Engineer: A phenylalanine on one strand of the target has several nanobody residues gathered around it. The target is a YbjN domain-containing protein from Avibacterium, possibly just one domain of it.

Target sequence: MSNQYTAIELKETLLDQGYREVYIFNEDLVVVKAYGRTYLLGLYPDGDIQILYMLKENSPFSLSKINELNSDYRNASFFTGKDDENTLIVQFTITGLGEKLTPRKVVEGLERADAILRSVDFDDLLD

Starting nanobody: QVQLQESGGGLVQAGGSLRLSCAASGNISSIDIMGWYRQAPGKEREFVAAIIYTGSTNYADSVKGRFTISRDNAKNTVYLQMNSLKPEDTAVYYCASFLGQYWGQGTQVTVSS

Co-folded model of the target and the binder:
């Protein structure tokens, strides 16, 4: 009756869809290694799934360039860590709008996250 | 290459407390999920606790309510506060990255009766 995936259910769903490296961190978070990256998938009570990607550099990211980048994407947010300008956090949220996400929607969310990240020149975002 | 350095181990009486620290340096992109494992003599290494960059945690059932993991992201340091220690907590404690790519040297914790 909940729209929320359990971590076990999400892992099984992703393995069934052909993902090979899916790890449960805790009841609310699943780790997926795919497309050459590590993604953190957060499970929310309303059924939304948040996809997080983090990139740490040896130089700070430019907040003004990040702000401009944010205007280019409808379903992604880019920001630095709190008091950690050397870490870029990229956030994607898949919302079911009151319904449980289908396996197809979960996979499409990951594929779109990959496509967006491949479109970004991360070196250009550094100060 | 990531280097992990533990500190804070030692001898303590049952019911006591210790705080372990793990400082990470080097190529730190692989340490967004950090944790503690322990190995008692004659036993397999076991998971104790882990924390991700954003603060979400996981604990082994045997330490829930007694141990608290935390991190300082600016210092790339992870802490394990161990309270209400029991003799069965005696082990070498290892700091490690989540999927076991990097390990510290280990620090001995001994809890006497």
């Amino acid at each position: 009756m909940s729209n929320q995936y359990t971590a076990i259910e999400l892992k099984e769903t992703l393995l069934d869809q052909g993902y090979r490296e899916v790890y449960i961190f805790n009841e609310d978070l699943v780790v997926v290694k795919a497309y050459g990256r590590t993604y953190l998938l957060g499970l929310y009570p309303d059924g939304d799934i948040q996809i997080l990607y983090m990139l740490k550099e040896n130089s700070p990211f430019s907040l003004s360039k990040i702000n401009e980048l944010n205007s280019d994407y409808r379903n992604a947010s880019f920001f630095t860590g709190k008091d950690d300008e050397n870490t870029l956090i990229v956030q994607f949220t898949i919302t079911g709008l009151g319904e449980k996400l289908t396996p197809r929607k979960v996979v499409e969310g990951l594929e779109r996250a990959d496509a967006i990240l491949r479109s970004v020149d991360f070196d250009d975002l550094l100060d | 290459q990531v280097q992990l350095q533990e500190s804070g181990g030692g001898l303590v009486q049952a019911g006591g407390s210790l705080r372990l620290s793990c400082a990470a340096s080097g190529n730190i992109s692989s340490i967004d999920i950090m944790g503690w494992y322990r190995q008692a003599p004659g036993k397999e290494r076991e998971f104790v606790a882990a924390i991700i960059y954003t603060g979400s945690t996981n604990y082994a059932d045997s330490v829930k309510g007694r141990f608290t993991i935390s991190r300082d992201n600016a210092k790339n340091t992870v802490y394990l506060q161990m309270n209400s220690l029991k003799p069965e907590d005696t082990a070498v404690y290892y700091c490690a990255s989540f999927l076991g790519q990097y390990w510290g040297q280990g620090t001995q914790v001994t809890v006497s009766s």

How do they meet?

Analyst: That residue is the target's Phe25, with each chain numbered sequentially, not by an antibody scheme. The binder's Ile33, Ala50, Ile52, Asn58 and Phe98 surround it, while its residues 56 and 57 hydrogen-bond to the target's Asn26. All structures and outcomes here are computed, not measured, with each effect judged by comparing predicted interfaces.

Engineer: Each trial mutates the reference, our best binder so far. What does Q101E do in CDR3?

Analyst: Gln101 has no stable contact with the target. With glutamate, computed binding goes up sharply, and this becomes the reference. Glu101 forms a salt bridge with the target's Lys33, so the gain probably comes from placing a negative charge within reach of a positive one.

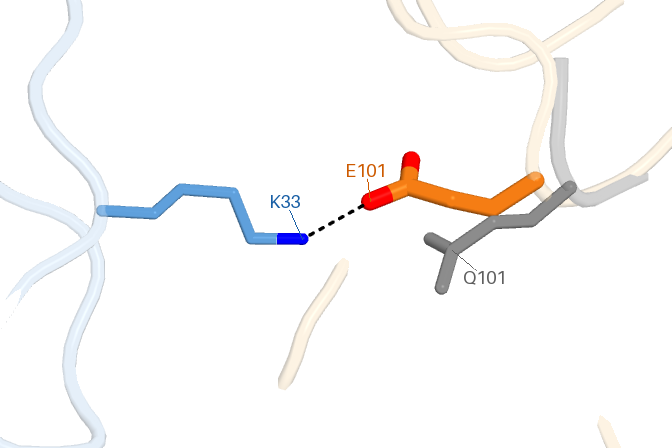
Q101E is shown near Lys33, with the old side chain gray, the new one orange and target residues blue. Only one of the repeated predictions is pictured each time, with dashes for its possible hydrogen bonds; the text follows the consensus of the predictions, so the two can differ.

Engineer: What about S29M in CDR1?

Analyst: Ser29 only grazes the target's Lys56. The variant is predicted to bind worse and is dropped. Methionine merely brushes the target's Leu55 and Lys56, suggesting that the longer, greasier side chain finds no pocket to fill.

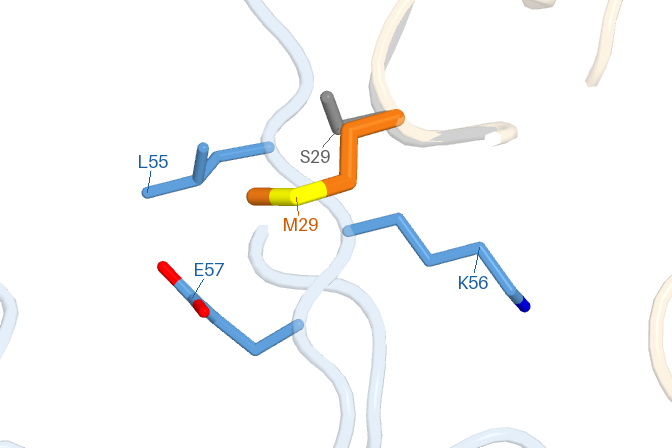
S29M is shown with the target's Leu55, Lys56 and Glu57.

Engineer: And L99I in CDR3?

Analyst: Leu99 rests against the target's Tyr23 and Lys33. The modelled interface deteriorates, so leucine stays. Isoleucine touches the same residues, leaving the loss unexplained by contacts, though branching closer to the backbone may fit less comfortably.

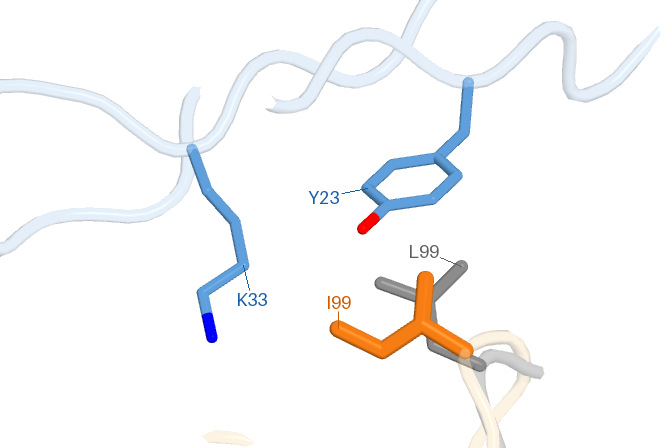
L99I is shown with the target's Tyr23 and Lys33.

Engineer: How does I51F fare in CDR2?

Analyst: Ile51 makes only glancing contact with the target's Phe25. The mutation is predicted to diminish binding greatly and is discarded. The variant has no reliable placement on the target. This position usually faces into a nanobody's core, where a bulky ring might disturb the support for CDR2.

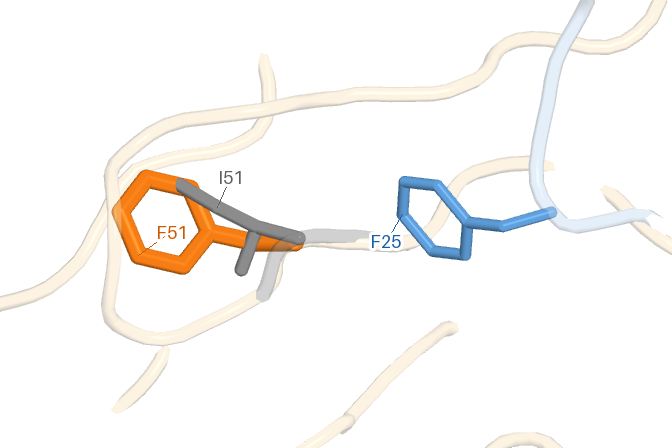
I51F is shown with the target's Phe25.

Engineer: What happens with N58K?

Analyst: Asn58 lies against the target's Phe25 and hydrogen-bonds to its backbone. Computed binding is essentially unchanged, so the reference keeps asparagine. Lysine preserves both interactions, which may explain the tolerance. The binder's Ile52 also picks up the target's Leu29, without evident benefit.

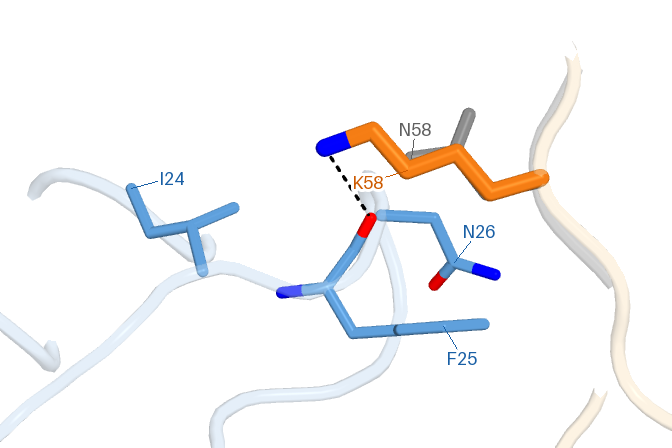
N58K is shown with the target's Ile24, Phe25 and Asn26.

Engineer: What comes of S56F+F98L?

Analyst: Ser56 hydrogen-bonds to the target's Asn26, and Phe98 leans on its Phe25. The pair is predicted to bind much worse, and neither is kept. No dependable bound arrangement emerges. Losing a hydroxyl at one position or an aromatic ring at the other could matter, but their effects cannot be separated.

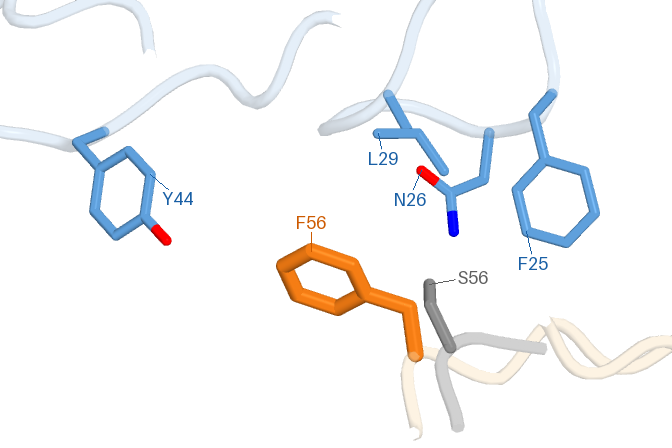
The S56F mutation of this pair is shown with the target's Phe25, Asn26, Leu29 and Tyr44.

Engineer: And F98W?

Analyst: Phe98 again starts with the target's Phe25 as its partner. Tryptophan is predicted to boost binding and joins Glu101 in the reference. It keeps that partner and reaches the target's Tyr23, Ile24 and Val31. The broader ring system probably covers more of this hydrophobic strand surface.

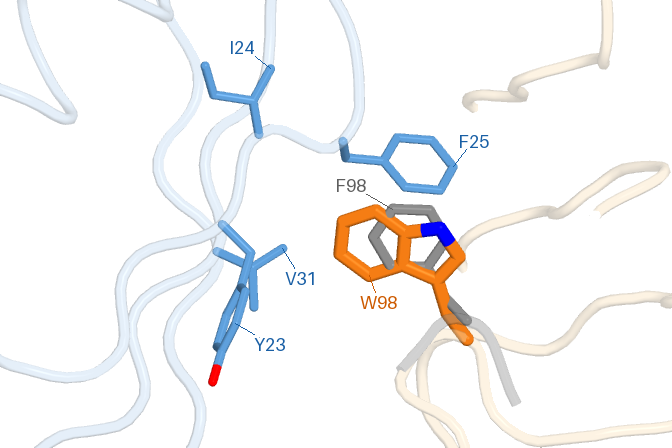
F98W is shown with the target's Tyr23, Ile24, Phe25 and Val31.

Engineer: What does S29N+Y53F do?

Analyst: Ser29 now skims the target's Met54, Leu55 and Lys56. Tyr53, in CDR2, nestles against the target's Met54, Gly81, Thr87 and Ile89 and hydrogen-bonds to Asp84. Computed binding goes down, so the reference stands.

Asn29 contacts the target's Lys56 and hydrogen-bonds to its backbone. Phe53 touches the target's Leu40, Met54 and Ile89 but has no hydroxyl for Asp84. That lost bond may outweigh the new one, though neither mutation is isolated.

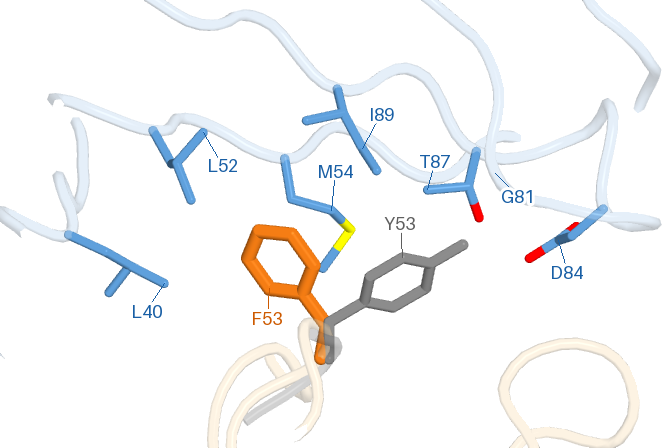
The Y53F mutation of this pair is shown with target residues including Leu40, Met54, Asp84, Thr87 and Ile89.

Engineer: What about I28H+L99I?

Analyst: Ile28, in CDR1, lies against the target's Lys56, and Leu99 against its Tyr23 and Lys33. The modelled interface deteriorates badly, and both mutations are set aside. His28 only brushes the target's Leu55 and Lys56, while Ile99 keeps Lys33 but loses Tyr23. Looser packing in both loops is a plausible cause. L99I alone was unfavorable on an earlier reference, so histidine's share is uncertain.

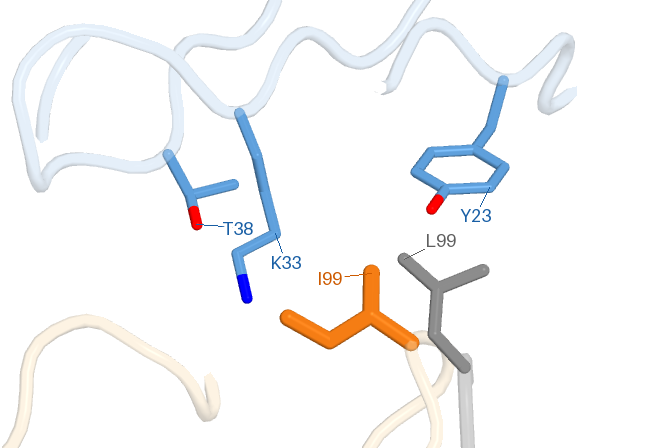
The L99I mutation of this pair is shown with the target's Tyr23, Lys33 and Thr38.

Engineer: How does I52H+Y53H turn out?

Analyst: Ile52 contacts the target's Phe25 and Leu29, while Tyr53 occupies the patch around its Met54 and bonds to Asp84. Computed binding drops steeply, leaving the reference as it is. The variant cannot be placed with confidence. Adjacent polar rings may suit this largely hydrophobic surface poorly, but either mutation could be responsible.

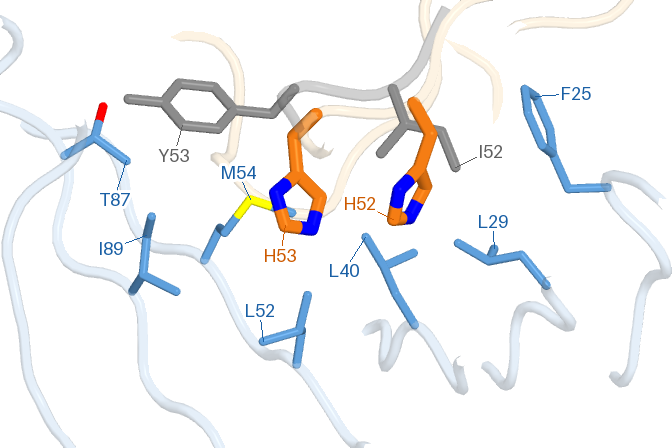
I52H+Y53H is laid onto the reference pose, with target residues including Phe25, Leu29, Leu40 and Met54.

Engineer: What is the effect of I51L?

Analyst: Ile51 just grazes the target's Phe25. With leucine the design is predicted to bind far worse, so isoleucine remains. Leu51 makes the same faint contact, but the binder's Ile52 gains the target's Leu40, and framework Asn76 loses its hydrogen bond to the target's Lys56. These changes elsewhere suggest an indirect effect on how the nanobody sits.

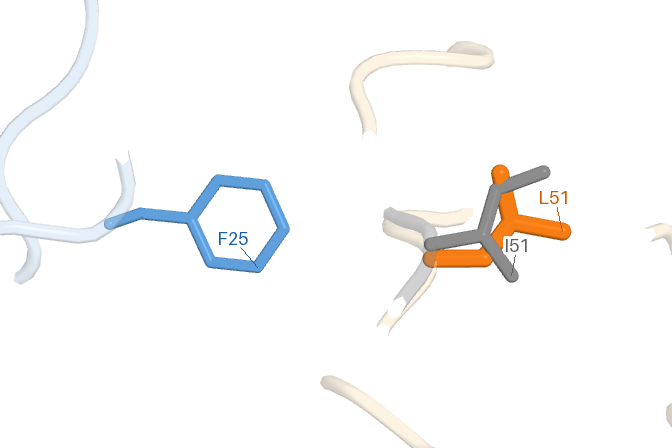
I51L is shown with the target's Phe25.

Engineer: And S56K+E101G?

Analyst: Ser56 bonds to the target's Asn26, and Glu101 pairs with its Lys33. Together the mutations are predicted to diminish binding severely and are not adopted. No trustworthy pose results. Glycine cannot make the salt bridge, which probably contributes given the Q101E result. The cost of lysine at 56 is unknown.

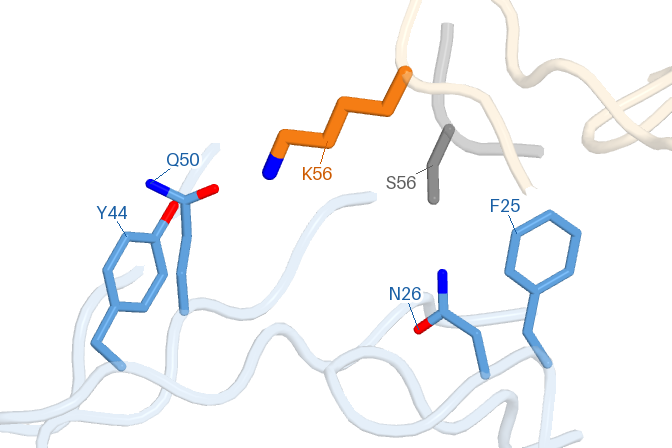
The S56K mutation of this pair is shown with the target's Phe25, Asn26, Tyr44 and Gln50.

Engineer: What does I51V do?

Analyst: Ile51 has only its light touch on the target's Phe25. Computed binding holds about level, and the reference is retained. Valine keeps that touch, although the binder's Ile33 loses the target's Leu40 and Tyr53 loses the target's Gly81 and Ile89. Valine and isoleucine both branch at the beta carbon, unlike leucine and phenylalanine, so that shape may be what supports CDR2.

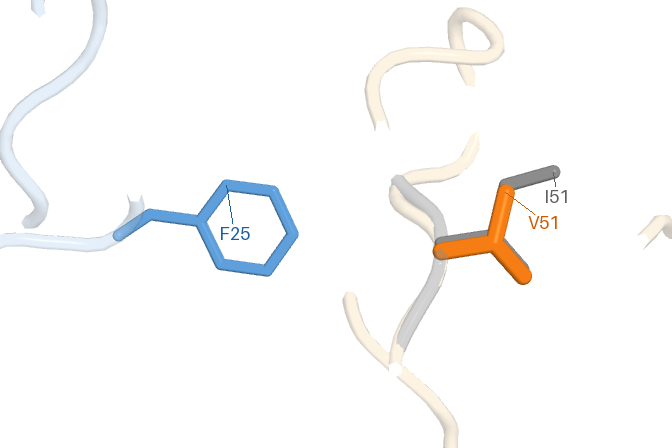
I51V is shown with the target's Phe25.

Engineer: What happens with D32P+I52T?

Analyst: Asp32, in CDR1, sits against the target's Met54, and Ile52 against its Phe25 and Leu29. The modelled interface improves greatly, and both mutations enter the reference.

Pro32 contacts the target's Thr38 and Leu40. Thr52 keeps the target's Phe25 and exchanges Leu29 for Leu40. The binder's Ser29 gains a hydrogen bond to the backbone of the target's Lys56, while Ile33 and Tyr53 give up the target's Leu40 and Gly81, respectively. Proline may stiffen CDR1 and remove a charge from a greasy patch, and the smaller threonine may ease the fit. The credit belongs to the pair.

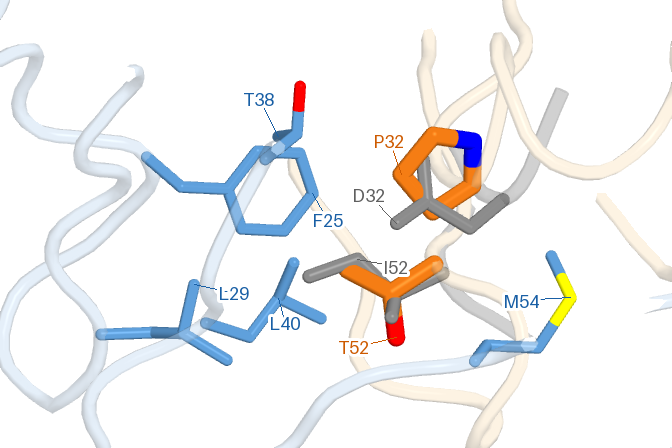
D32P+I52T is shown with the target's Phe25, Leu29, Thr38, Leu40 and Met54.

Engineer: How about W98I?

Analyst: Trp98 spans the target's Tyr23, Ile24, Phe25 and Val31. Computed binding goes down a long way, so tryptophan stays. Ile98 makes no lasting target contact, and the binder's Ile28 and Ser29 lose their hold around the target's Leu55 and Lys56. Hydrophobicity alone seems insufficient here, since tryptophan outperforms phenylalanine and isoleucine apparently lacks the reach.

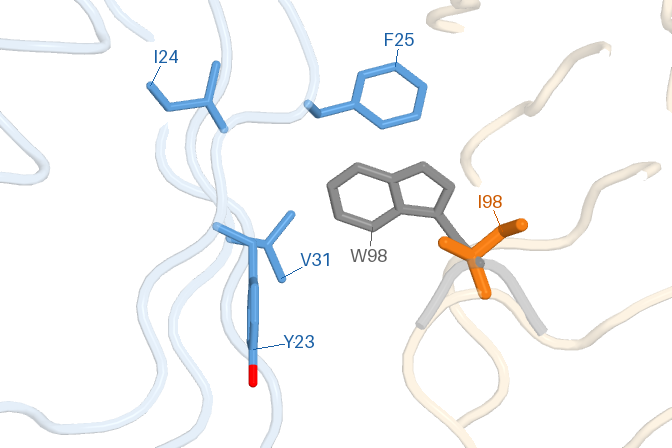
W98I is shown with the target's Tyr23, Ile24, Phe25 and Val31.

Engineer: And Y53N?

Analyst: Tyr53 contacts the target's Met54, Thr87 and Ile89 and hydrogen-bonds to Asp84. The variant is predicted to bind much worse and is left behind. Its position on the target is uncertain. Asparagine can form hydrogen bonds, but it is probably too short and polar to replace the ring. This single mutation isolates the importance of Tyr53.

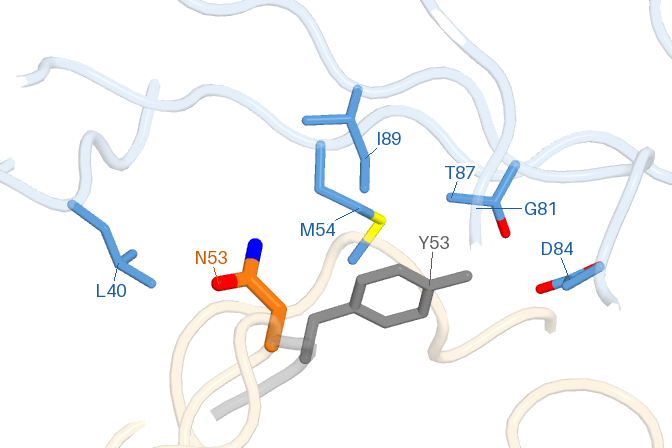
Y53N is laid onto the reference pose, with target residues including Met54, Asp84, Thr87 and Ile89.

Engineer: What does Y53E+N58G give?

Analyst: Tyr53 has those same partners, and Asn58 rests on the target's Phe25 and bonds to its backbone. The modelled interface deteriorates sharply, so neither mutation is carried forward.

Glu53 keeps the target's Met54 and forms a salt bridge with its Lys56, but lies near the like-charged Asp84 and loses Thr87 and Ile89. Gly58 scarcely reaches the target's Phe25, and the binder's Ser56 loses its bond to the target's Asn26. Repulsion and lost contacts probably outweigh the salt bridge, though the blame cannot be divided.

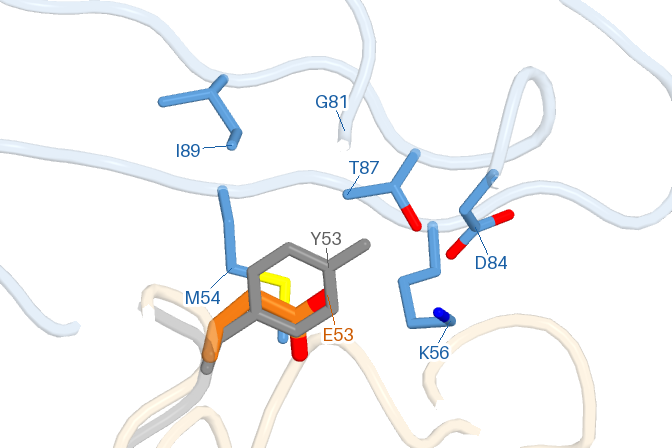
The Y53E mutation of this pair is shown with target residues including Met54, Lys56, Asp84, Thr87 and Ile89.

Engineer: Which design is best overall?

Analyst: The one carrying D32P+I52T+F98W+Q101E. It is predicted to bind far better than the starting nanobody, and its modelled interface is confident.

Final sequence: QVQLQESGGGLVQAGGSLRLSCAASGNISSIPIMGWYRQAPGKEREFVAAITYTGSTNYADSVKGRFTISRDNAKNTVYLQMNSLKPEDTAVYYCASWLGEYWGQGTQVTVSS

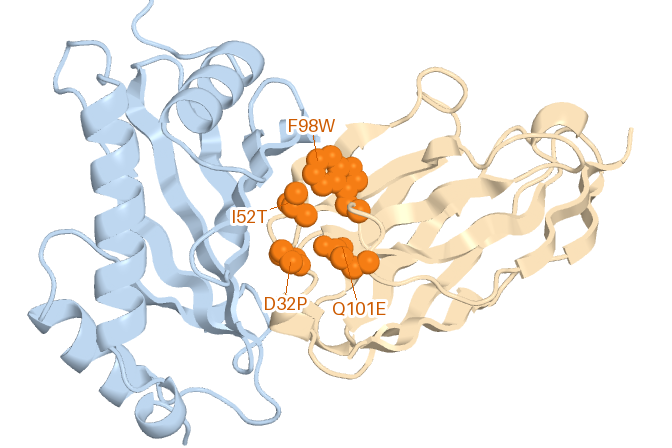
The final complex is shown with the target pale blue, the binder pale orange and side chains that differ from the start as orange spheres.

Engineer: So what does this target want from a binder?

Analyst: The predictions favor a broad aromatic at binder position 98, best tryptophan among those tried, over the target's Tyr23, Ile24, Phe25 and Val31. They favor tyrosine at 53, with its ring by the target's Met54 and its hydroxyl toward Asp84, and glutamate at 101 opposite the target's Lys33. Pro32 and Thr52 are favored together beside the target's Leu40.

Around these, the preferred design keeps Leu99 and a beta-branched isoleucine at 51, where valine is also tolerated. Its residues 56 to 58 hydrogen-bond along the target's Phe25 and Asn26, with lysine acceptable at 58, and its Ile28, Ser29 and framework Asn73 and Asn76 hold the target's Lys56.

The predictions argue against giving up the rings at binder positions 53 and 98, and against leucine or phenylalanine at 51, methionine at 29 and isoleucine at 99. They also suggest caution with a new charge pair that sacrifices packing or puts an acid beside the target's Asp84.